Client: The target is a bacterial integrating conjugative element protein of the TIGR03757 family.

Target sequence: MVRNSTAETMYRPALLFFLTTAIFPALLHAGSTQVPMPAQIEAFTNSRYPITNATKINVPIQIHDLDAPARLEEKLSASLSSDPKQAKTVAPKHLETLGADRLAEMVNQAYEGTTQAINHELVKIPAVVFDNGTSVIYGITDIDDAVARYQAWRQSEVQ

Starting minibinder: MEEKKYKKINVLYYEKDNEVDLKFDMEKMEKFLDILKEELGKESFEDIVKAFKEYKKKGFKKYYE

A model of the two together, with the target as the first chain:
């Protein structure tokens, strides 16, 4: 059993934001001699392009796996018919066991990356999106590399 | 020519040949959502439906004055 707190759901959004807000003003003042950092990062990818160096960065980051909808569909299709004529006979046992609210939460979580990729109008993956959709880098999966390129661009743009 | 306001997103860098086009299978996704809406109610997925509508709309948008 390797659920190392796959904690993708644990505390992910709310707790991270509160923690960073409380600390950033003090730390940034002490370390603001550094080059500009992005305020937050969203990475969009799948299993073919693994994201690296995402846990070392001191910036809020969210990694979206765009295969999540397909994995959810596959997981549920043991109780769902792949035949459209039988699709509405979805085995109700999943609903009875999980409950409607829990199932809806799973669906919305699985599509969160897709929804964000559409809102950002992304055209390729892997993609590293900075500052809530202000800019993007395509084809780089090493977050340290992506941030270095963002910083170089920020320094040239300020002119 | 001073500020190119590309409305949505500024592409800072693009590593050629280490990427794939992002395409959503809208037919498959809508079929899956139709099943779930029947079971759970359509209000459960408003954000997803809204994003799909915007995606389709932007692909066919025309500018008139």
């Amino acid at each position: 059993m390797v659920r190392n707190s796959t904690a993708e759901t644990m505390y992910r959004p709310a707790l991270l934001f509160f923690l960073t807000t409380a600390i950033f003003p003090a730390l940034l003042h002490a370390g603001s001699t550094q080059v500009p950092m992005p305020a937050q990062i969203e990475a969009f990818t799948n299993s073919r392009y693994p994201i690296t160096n995402a846990t070392k960065i001191n910036v809020p980051i969210q990694i979206h796996d765009l295969d999540a909808p397909a994995r959810l569909e596959e997981k549920l299709s043991a109780s769902l018919s792949s035949d459209p004529k039988q699709a509405k006979t979805v085995a109700p046992k999943h609903l009875e066991t999980l409950g409607a609210d829990r199932l809806a939460e799973m669906v919305n979580q699985a599509y969160e990356g897709t929804t964000q990729a559409i809102n950002h109008e992304l055209v390729k993956i892997p993609a590293v999106v900075f500052d809530n959709g202000t800019s993007v880098i395509y084809g780089i999966t090493d977050i340290d590399d992506a941030v270095a390129r963002y910083q170089a661009w920020r320094q040239s743009e300020v002119q | 020519m001073e500020e190119k306001k590309y409305k949505k997103i500024n592409v800072l860098y693009y590593e050629k040949d280490n990427e794939v086009d992002l395409k959503f299978d809208m037919e498959k996704m809508e079929k899956f959502l139709d099943i779930l809406k029947e079971e759970l109610g359509k209000e459960s997925f408003e954000d997803i439906v809204k994003a799909f509508k915007e995606y389709k709309k932007k692909g066919f948008k025309k500018y008139y004055e």

Consultant: All structures and binding changes here are computed, reflecting how a prediction model judges each variant's interface, and none is measured.

Client: What do L12F, L40K, I48A and K58A do to the starting design?

Consultant: The modelled interaction gets much weaker. Binder Phe12 keeps leucine's contacts, but Lys40 gives up packing on target Ala100, Leu103 and Ala104, a patch poorly suited to a charge. Ala48 loses target Asn108 and Tyr111, and Ala58 loses the salt bridge to target Glu121. Any of these could contribute.

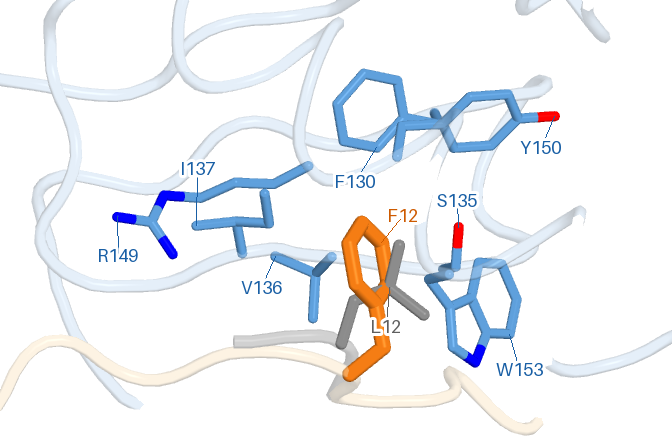
L12F beside target Phe130, Tyr150 and Trp153, with the old side chain gray, the new one orange and target residues blue. These views use one predicted model apiece and draw its polar contacts as dashes; only those that persist from model to model count as bonds in the text.

Client: What about L12T, L22F, E39K and Y55Q?

Consultant: They are predicted to destabilize the complex severely, leaving no reliable pose to inspect. In the starting design, binder Leu12 rests on target Phe130, Tyr150 and Trp153, and binder Leu22 on target Leu66 and Ile125. Disturbing both hydrophobic contacts may be costly.

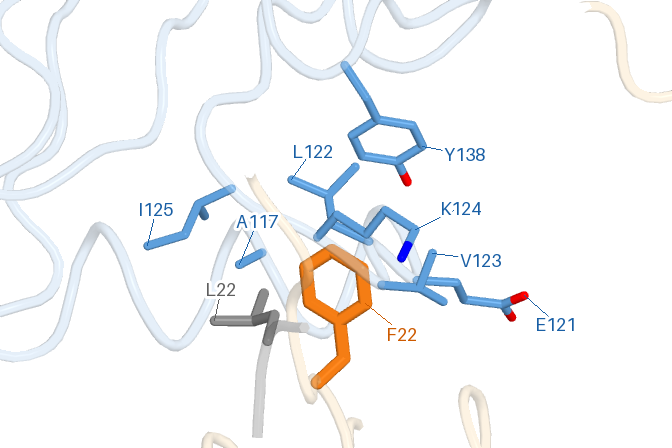
L22F overlaid on the earlier pose, near target Leu122, Val123 and Ile125.

Client: And L12F with E39A, I48V and F52Y?

Consultant: This candidate is predicted to be very harmful, and its placement is uncertain too. Binder Ile48 and Phe52 both lie against target Tyr111 in the starting design, so shortening one and adding a hydroxyl to the other might spoil that packing.

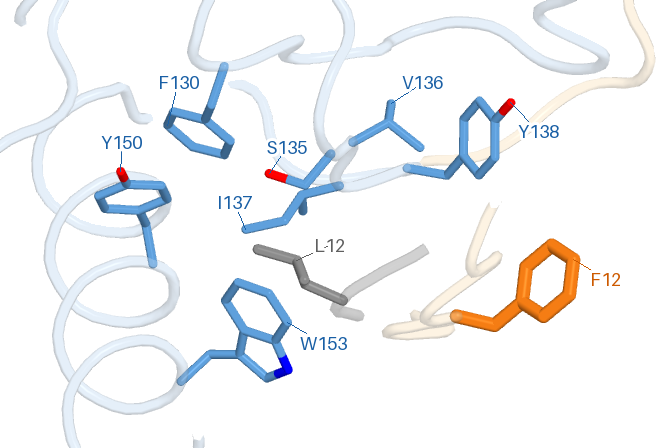
L12F superimposed on the earlier pose, among target Phe130, Ile137, Tyr150 and Trp153.

Client: How do E19Y and S44G fare?

Consultant: The modelled interaction gets stronger. In the binder's loop, Tyr19 trades a salt bridge with target Lys124 for packing across Lys124, Tyr138 and Gly139. Binder Gly44 only grazes target Asn108, where serine made a backbone hydrogen bond. Broader packing or a more flexible turn could explain the gain. Both edits enter the current lead.

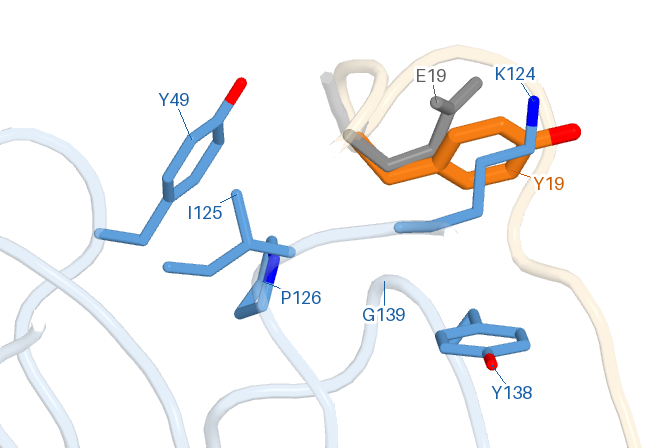
E19Y next to target Lys124, Tyr138 and Gly139.

Client: What happens with Y6F and L36N?

Consultant: They are predicted to destabilize the complex. Binder Tyr6 hardly meets the target to begin with. Leu36, in the binder's first helix, packs against target Val107, whereas asparagine only brushes Ala91, Leu103 and Val107. A polar amide in those nonpolar surroundings seems the likelier problem.

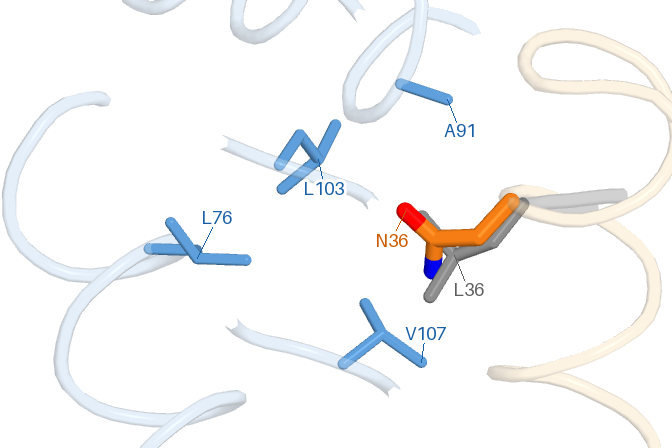
L36N near target Ala91, Leu103 and Val107.

Client: Suppose the edits are N10P and Y19T.

Consultant: The pair is predicted to be harmless, with no gain, so the current lead stays. Binder Pro10, lacking an amide hydrogen, loses the backbone bond to target Thr134 but keeps that to Val136. Binder Thr19 still touches target Lys124 and Tyr138, suggesting that a ring is unnecessary there.

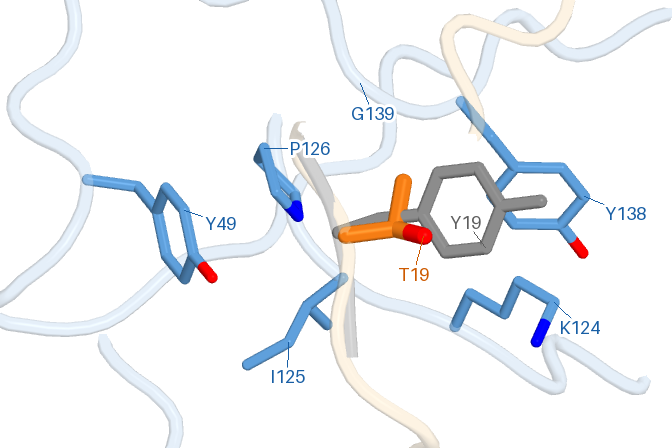
Y19T alongside target Lys124, Tyr138 and Gly139.

Client: What do Y13K and L22F do?

Consultant: The modelled interaction weakens sharply, and the binder shifts. On its strand, Tyr13 packs against target Ile137, Ile140 and Arg149. Lysine retains only Ile137 of these and brings a positive charge near Arg149, probably causing repulsion. Binder Phe22 reaches further, to target Ala117 and Ile118, but its bulk may contribute to the shift.

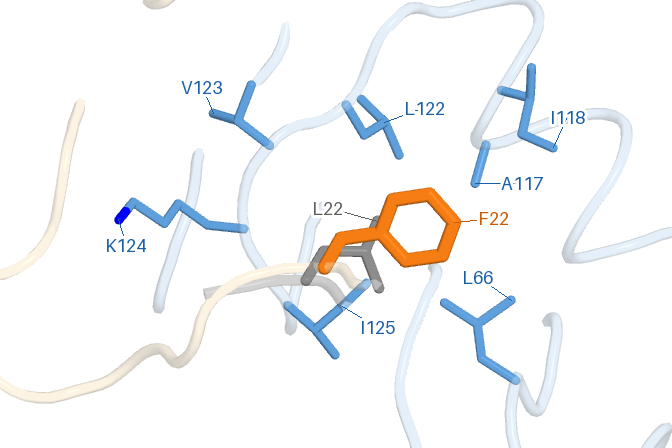
L22F among target Leu66, Ala117, Ile118 and Ile125.

Client: How about Y6F, L12Y, F32L and E39F?

Consultant: These are predicted to be harmful. Binder Tyr12 leaves the pocket formed by target Phe130, Tyr150 and Trp153 for Lys124 and Tyr138, and the backbone bond to Val136 goes. Perhaps the pocket cannot accommodate a hydroxyl-bearing ring. Binder Leu32 also loses target Leu76, while Phe39 moves onto target Leu95.

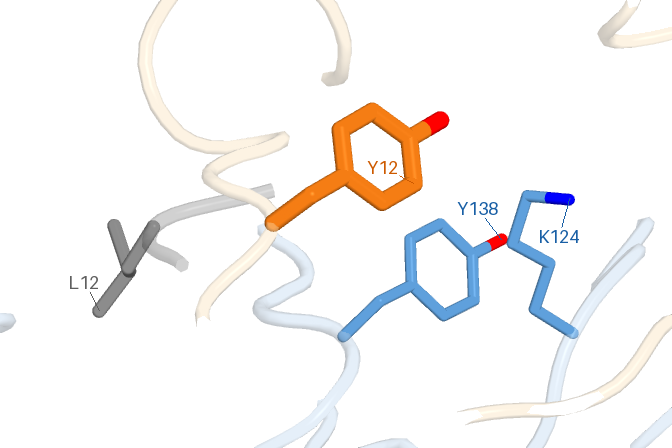
L12Y near target Lys124 and Tyr138, with the old binder laid onto the new pose.

Client: And F24K with L33S?

Consultant: A large destabilization is predicted, with no dependable binding pose. In the current lead, binder Phe24 covers target Thr114 and Ile118, where a charge would probably sit badly. Binder Leu33 scarcely reaches target Val107, though serine could affect the binder's own helix packing.

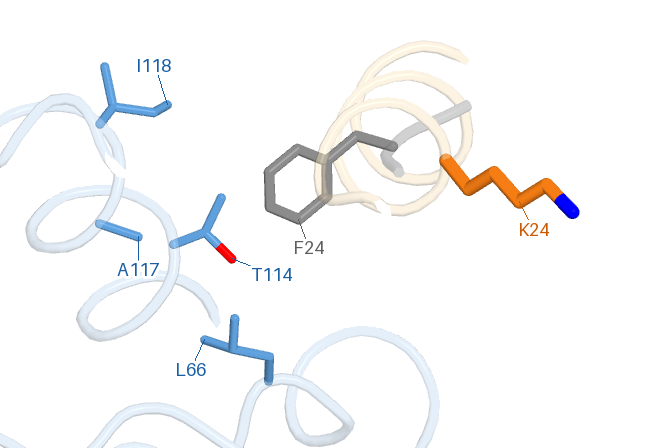
F24K near target Leu66, Thr114, Ala117 and Ile118.

Client: What comes of V20Y and F60Y?

Consultant: The modelled interaction is essentially unchanged, and neither edit is kept. Binder Tyr20 preserves the backbone bond to target Ile125 while its ring lies on Arg48 and Tyr49. Binder Tyr60 loses phenylalanine's contacts with target Ile118 and Glu121. Either both changes are tolerated or they offset each other.

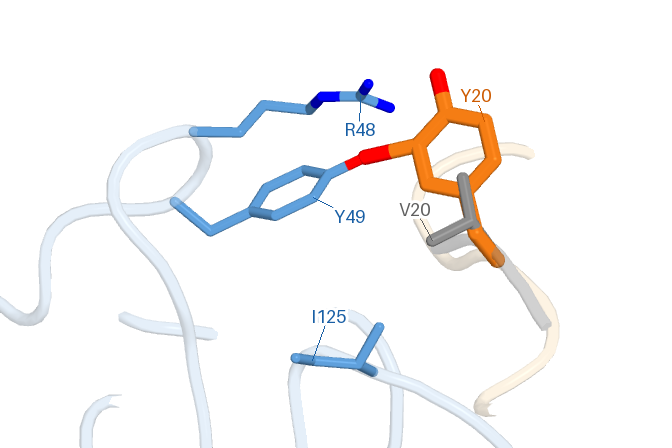
V20Y beside target Arg48, Tyr49 and Ile125.

Client: What about Y13R, M29N, F32Y and F52Y?

Consultant: The modelled interaction gets far weaker, and the binder cannot be placed with confidence. Judging from the current lead, binder Arg13 could repel target Arg149. The other edits add polarity where binder Met29 and Phe52 meet target Tyr111, and where binder Phe32 meets target Leu76.

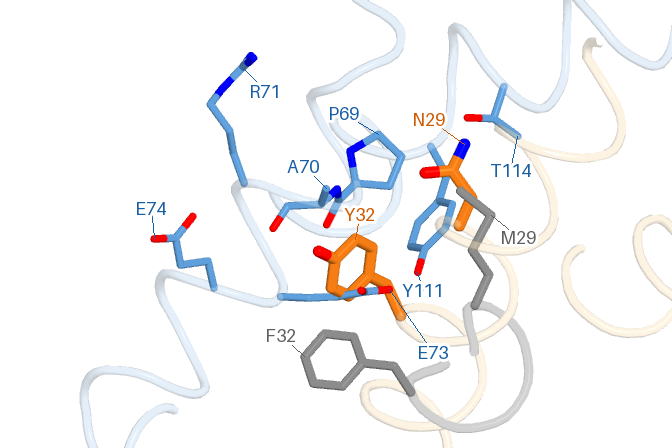
F32Y and M29N overlaid on the earlier pose, near target Pro69, Glu73, Tyr111 and Thr114.

Client: How does F32Y fare with F52M?

Consultant: That candidate is predicted to destabilize the complex. Binder Tyr32 keeps target Glu73 but loses Leu76, and binder Met52 does not maintain the contact with target Tyr111. Phenylalanine's flat, nonpolar ring may suit both spots better than a hydroxyl or a flexible chain.

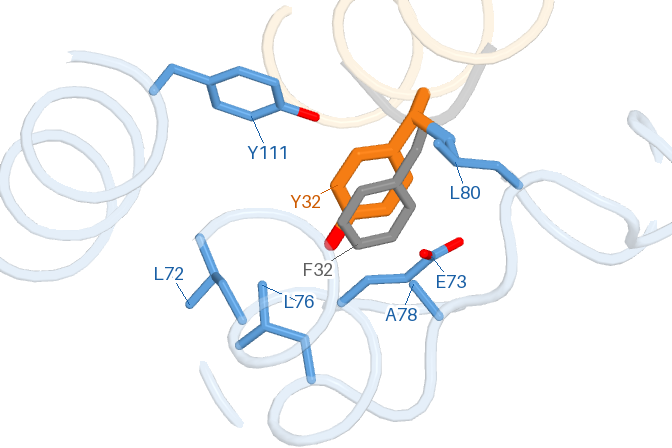
F32Y near target Leu72, Glu73 and Leu76.

Client: And I9H, F45Y, F52L and F60Y?

Consultant: Together they are predicted to be harmful. Binder His9 gains a hydrogen bond to the backbone of target His120, but binder Tyr45 loses target Ala104 and Val107, Leu52 loses target Tyr111, and Tyr60 has no lasting contact. The lost packing plausibly outweighs the new bond.

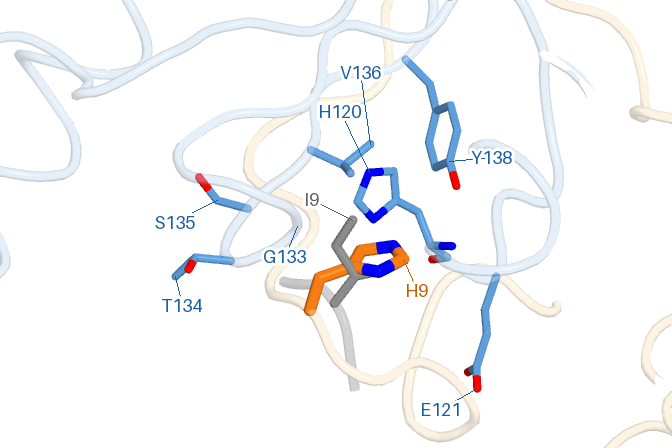
I9H beside target His120, Thr134 and Val136.

Client: What do E3P and V49E do?

Consultant: They are predicted to stabilize the complex, and both join the current lead. Neither binder position touches the target consistently, before or after. Binder Lys58 gains packing on target Glu121, but the contacts do not really explain the result.

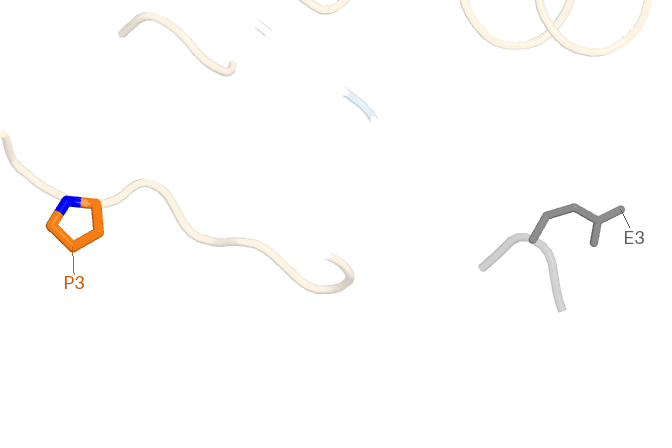
E3P, with the old binder laid onto the new pose and no target residue near enough to draw.

Client: What happens with G44S and I48V?

Consultant: The modelled interaction gets weaker. Binder position 44 makes a backbone hydrogen bond to target Asn108 with either residue. In the binder's second helix, the shorter Val48 keeps target Tyr111 but loses Asn108. That lost reach may matter, as may giving up glycine's flexibility.

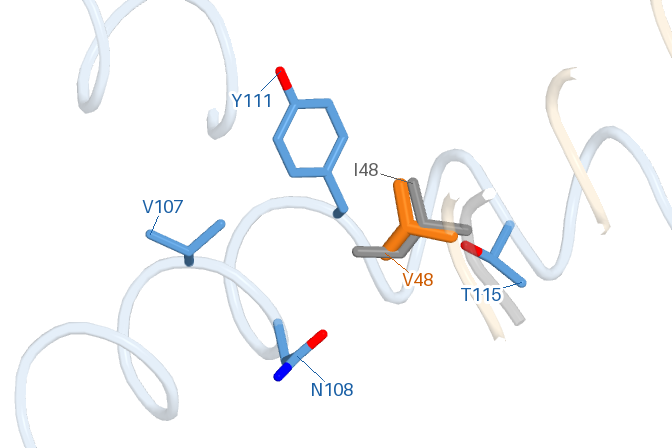
I48V next to target Asn108 and Tyr111.

Client: How about L36I and E39D?

Consultant: They are predicted to be harmless but no help, leaving the current lead in place. Binder Ile36 packs on target Val107 as leucine does, consistent with a preference for a nonpolar side chain. The shorter binder Asp39 keeps target Ala91 and lets go of Pro92 at no evident cost.

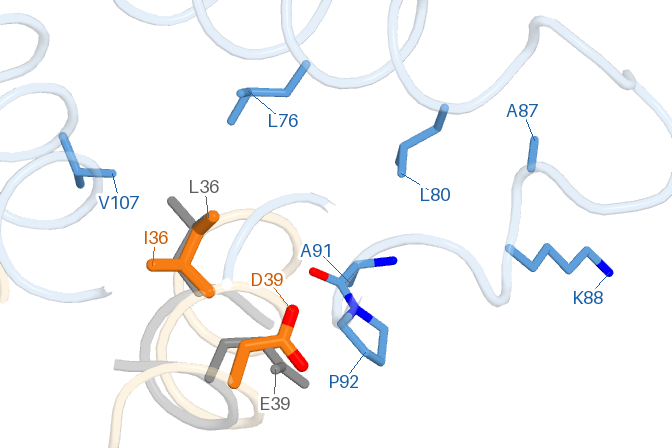
E39D and L36I near target Ala91, Pro92 and Val107.

Client: And I9L, Y19T, E54K and K62E?

Consultant: This set is predicted to be helpful and becomes part of the current lead. Binder Glu54 barely reaches target Ile118, whereas Lys54 packs on it, hydrogen bonds to the Asn119 backbone and forms a salt bridge with Glu121. That charge match is the likeliest reason, though it is not isolated. Binder Leu9 and Thr19 keep most earlier contacts, and Glu62 stays off the interface.

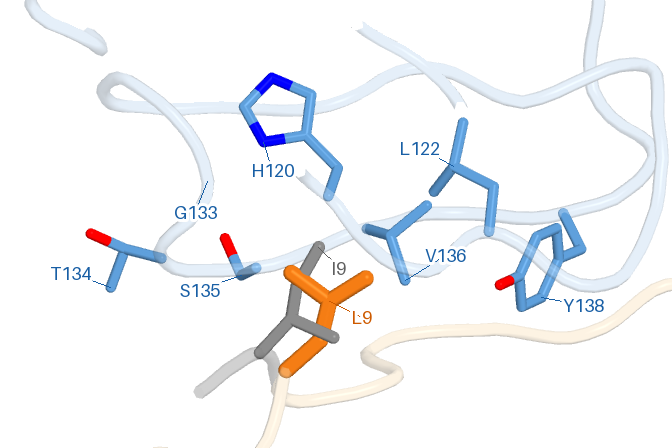
I9L beside target Gly133, Ser135 and Val136.

Client: What do L12F and F45L do?

Consultant: The modelled interaction gets weaker. Binder Phe12 stays in its pocket and adds packing on target Val136 and Arg149, while binder Leu45 keeps target Val107 but loses Ala104 and Asn108. The smaller side chain at 45 may be responsible, or the ring at 12 may fit less well despite its added contacts.

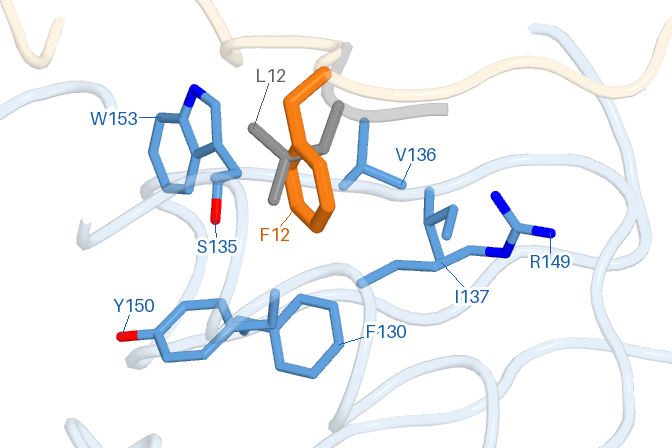
L12F among target Phe130, Arg149, Tyr150 and Trp153.

Client: Which design is best overall?

Consultant: The one carrying E3P, I9L, E19T, S44G, V49E, E54K and K62E relative to the start. Its modelled interaction is much stronger, and its interface is predicted with confidence.

Final sequence: MEPKKYKKLNVLYYEKDNTVDLKFDMEKMEKFLDILKEELGKEGFEDIEKAFKKYKKKGFKEYYE

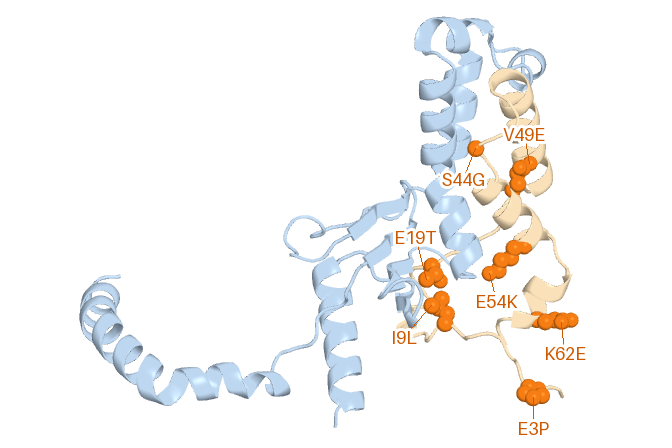
The final complex, with the target pale blue, the binder pale orange and side chains that differ from the start as orange spheres.

Client: So what does this target want from a binder?

Consultant: The predictions favor backbone pairing backed by hydrophobic packing, though edits always come in groups, so single-position preferences are inferences. Binder residues 10, 12, 13 and 15 make backbone bonds along target Thr134 to Tyr138, and residues 20 and 22 pair with target Ile125 and Val123. Here the favored side chains are binder Leu12 against target Phe130, Tyr150 and Trp153, binder Tyr13 against target Ile137 and Arg149, and binder Leu22 by target Leu66.

On the target's helices, the predictions favor nonpolar side chains: phenylalanine at binder positions 24, 32, 45 and 52, Met29, leucine or isoleucine at 36, Leu40 and Ile48. These cover target Leu76, Ala104, Val107, Tyr111 and Ile118. Lysine at binder position 54 appears to suit target Glu121, and the best design retains glycine at 44. Binder positions 19 and 20 seem more forgiving.

They disfavor a positive charge at binder position 13, replacing the leucines at 12 and 22, and putting charges, hydroxyls or smaller side chains into the hydrophobic face.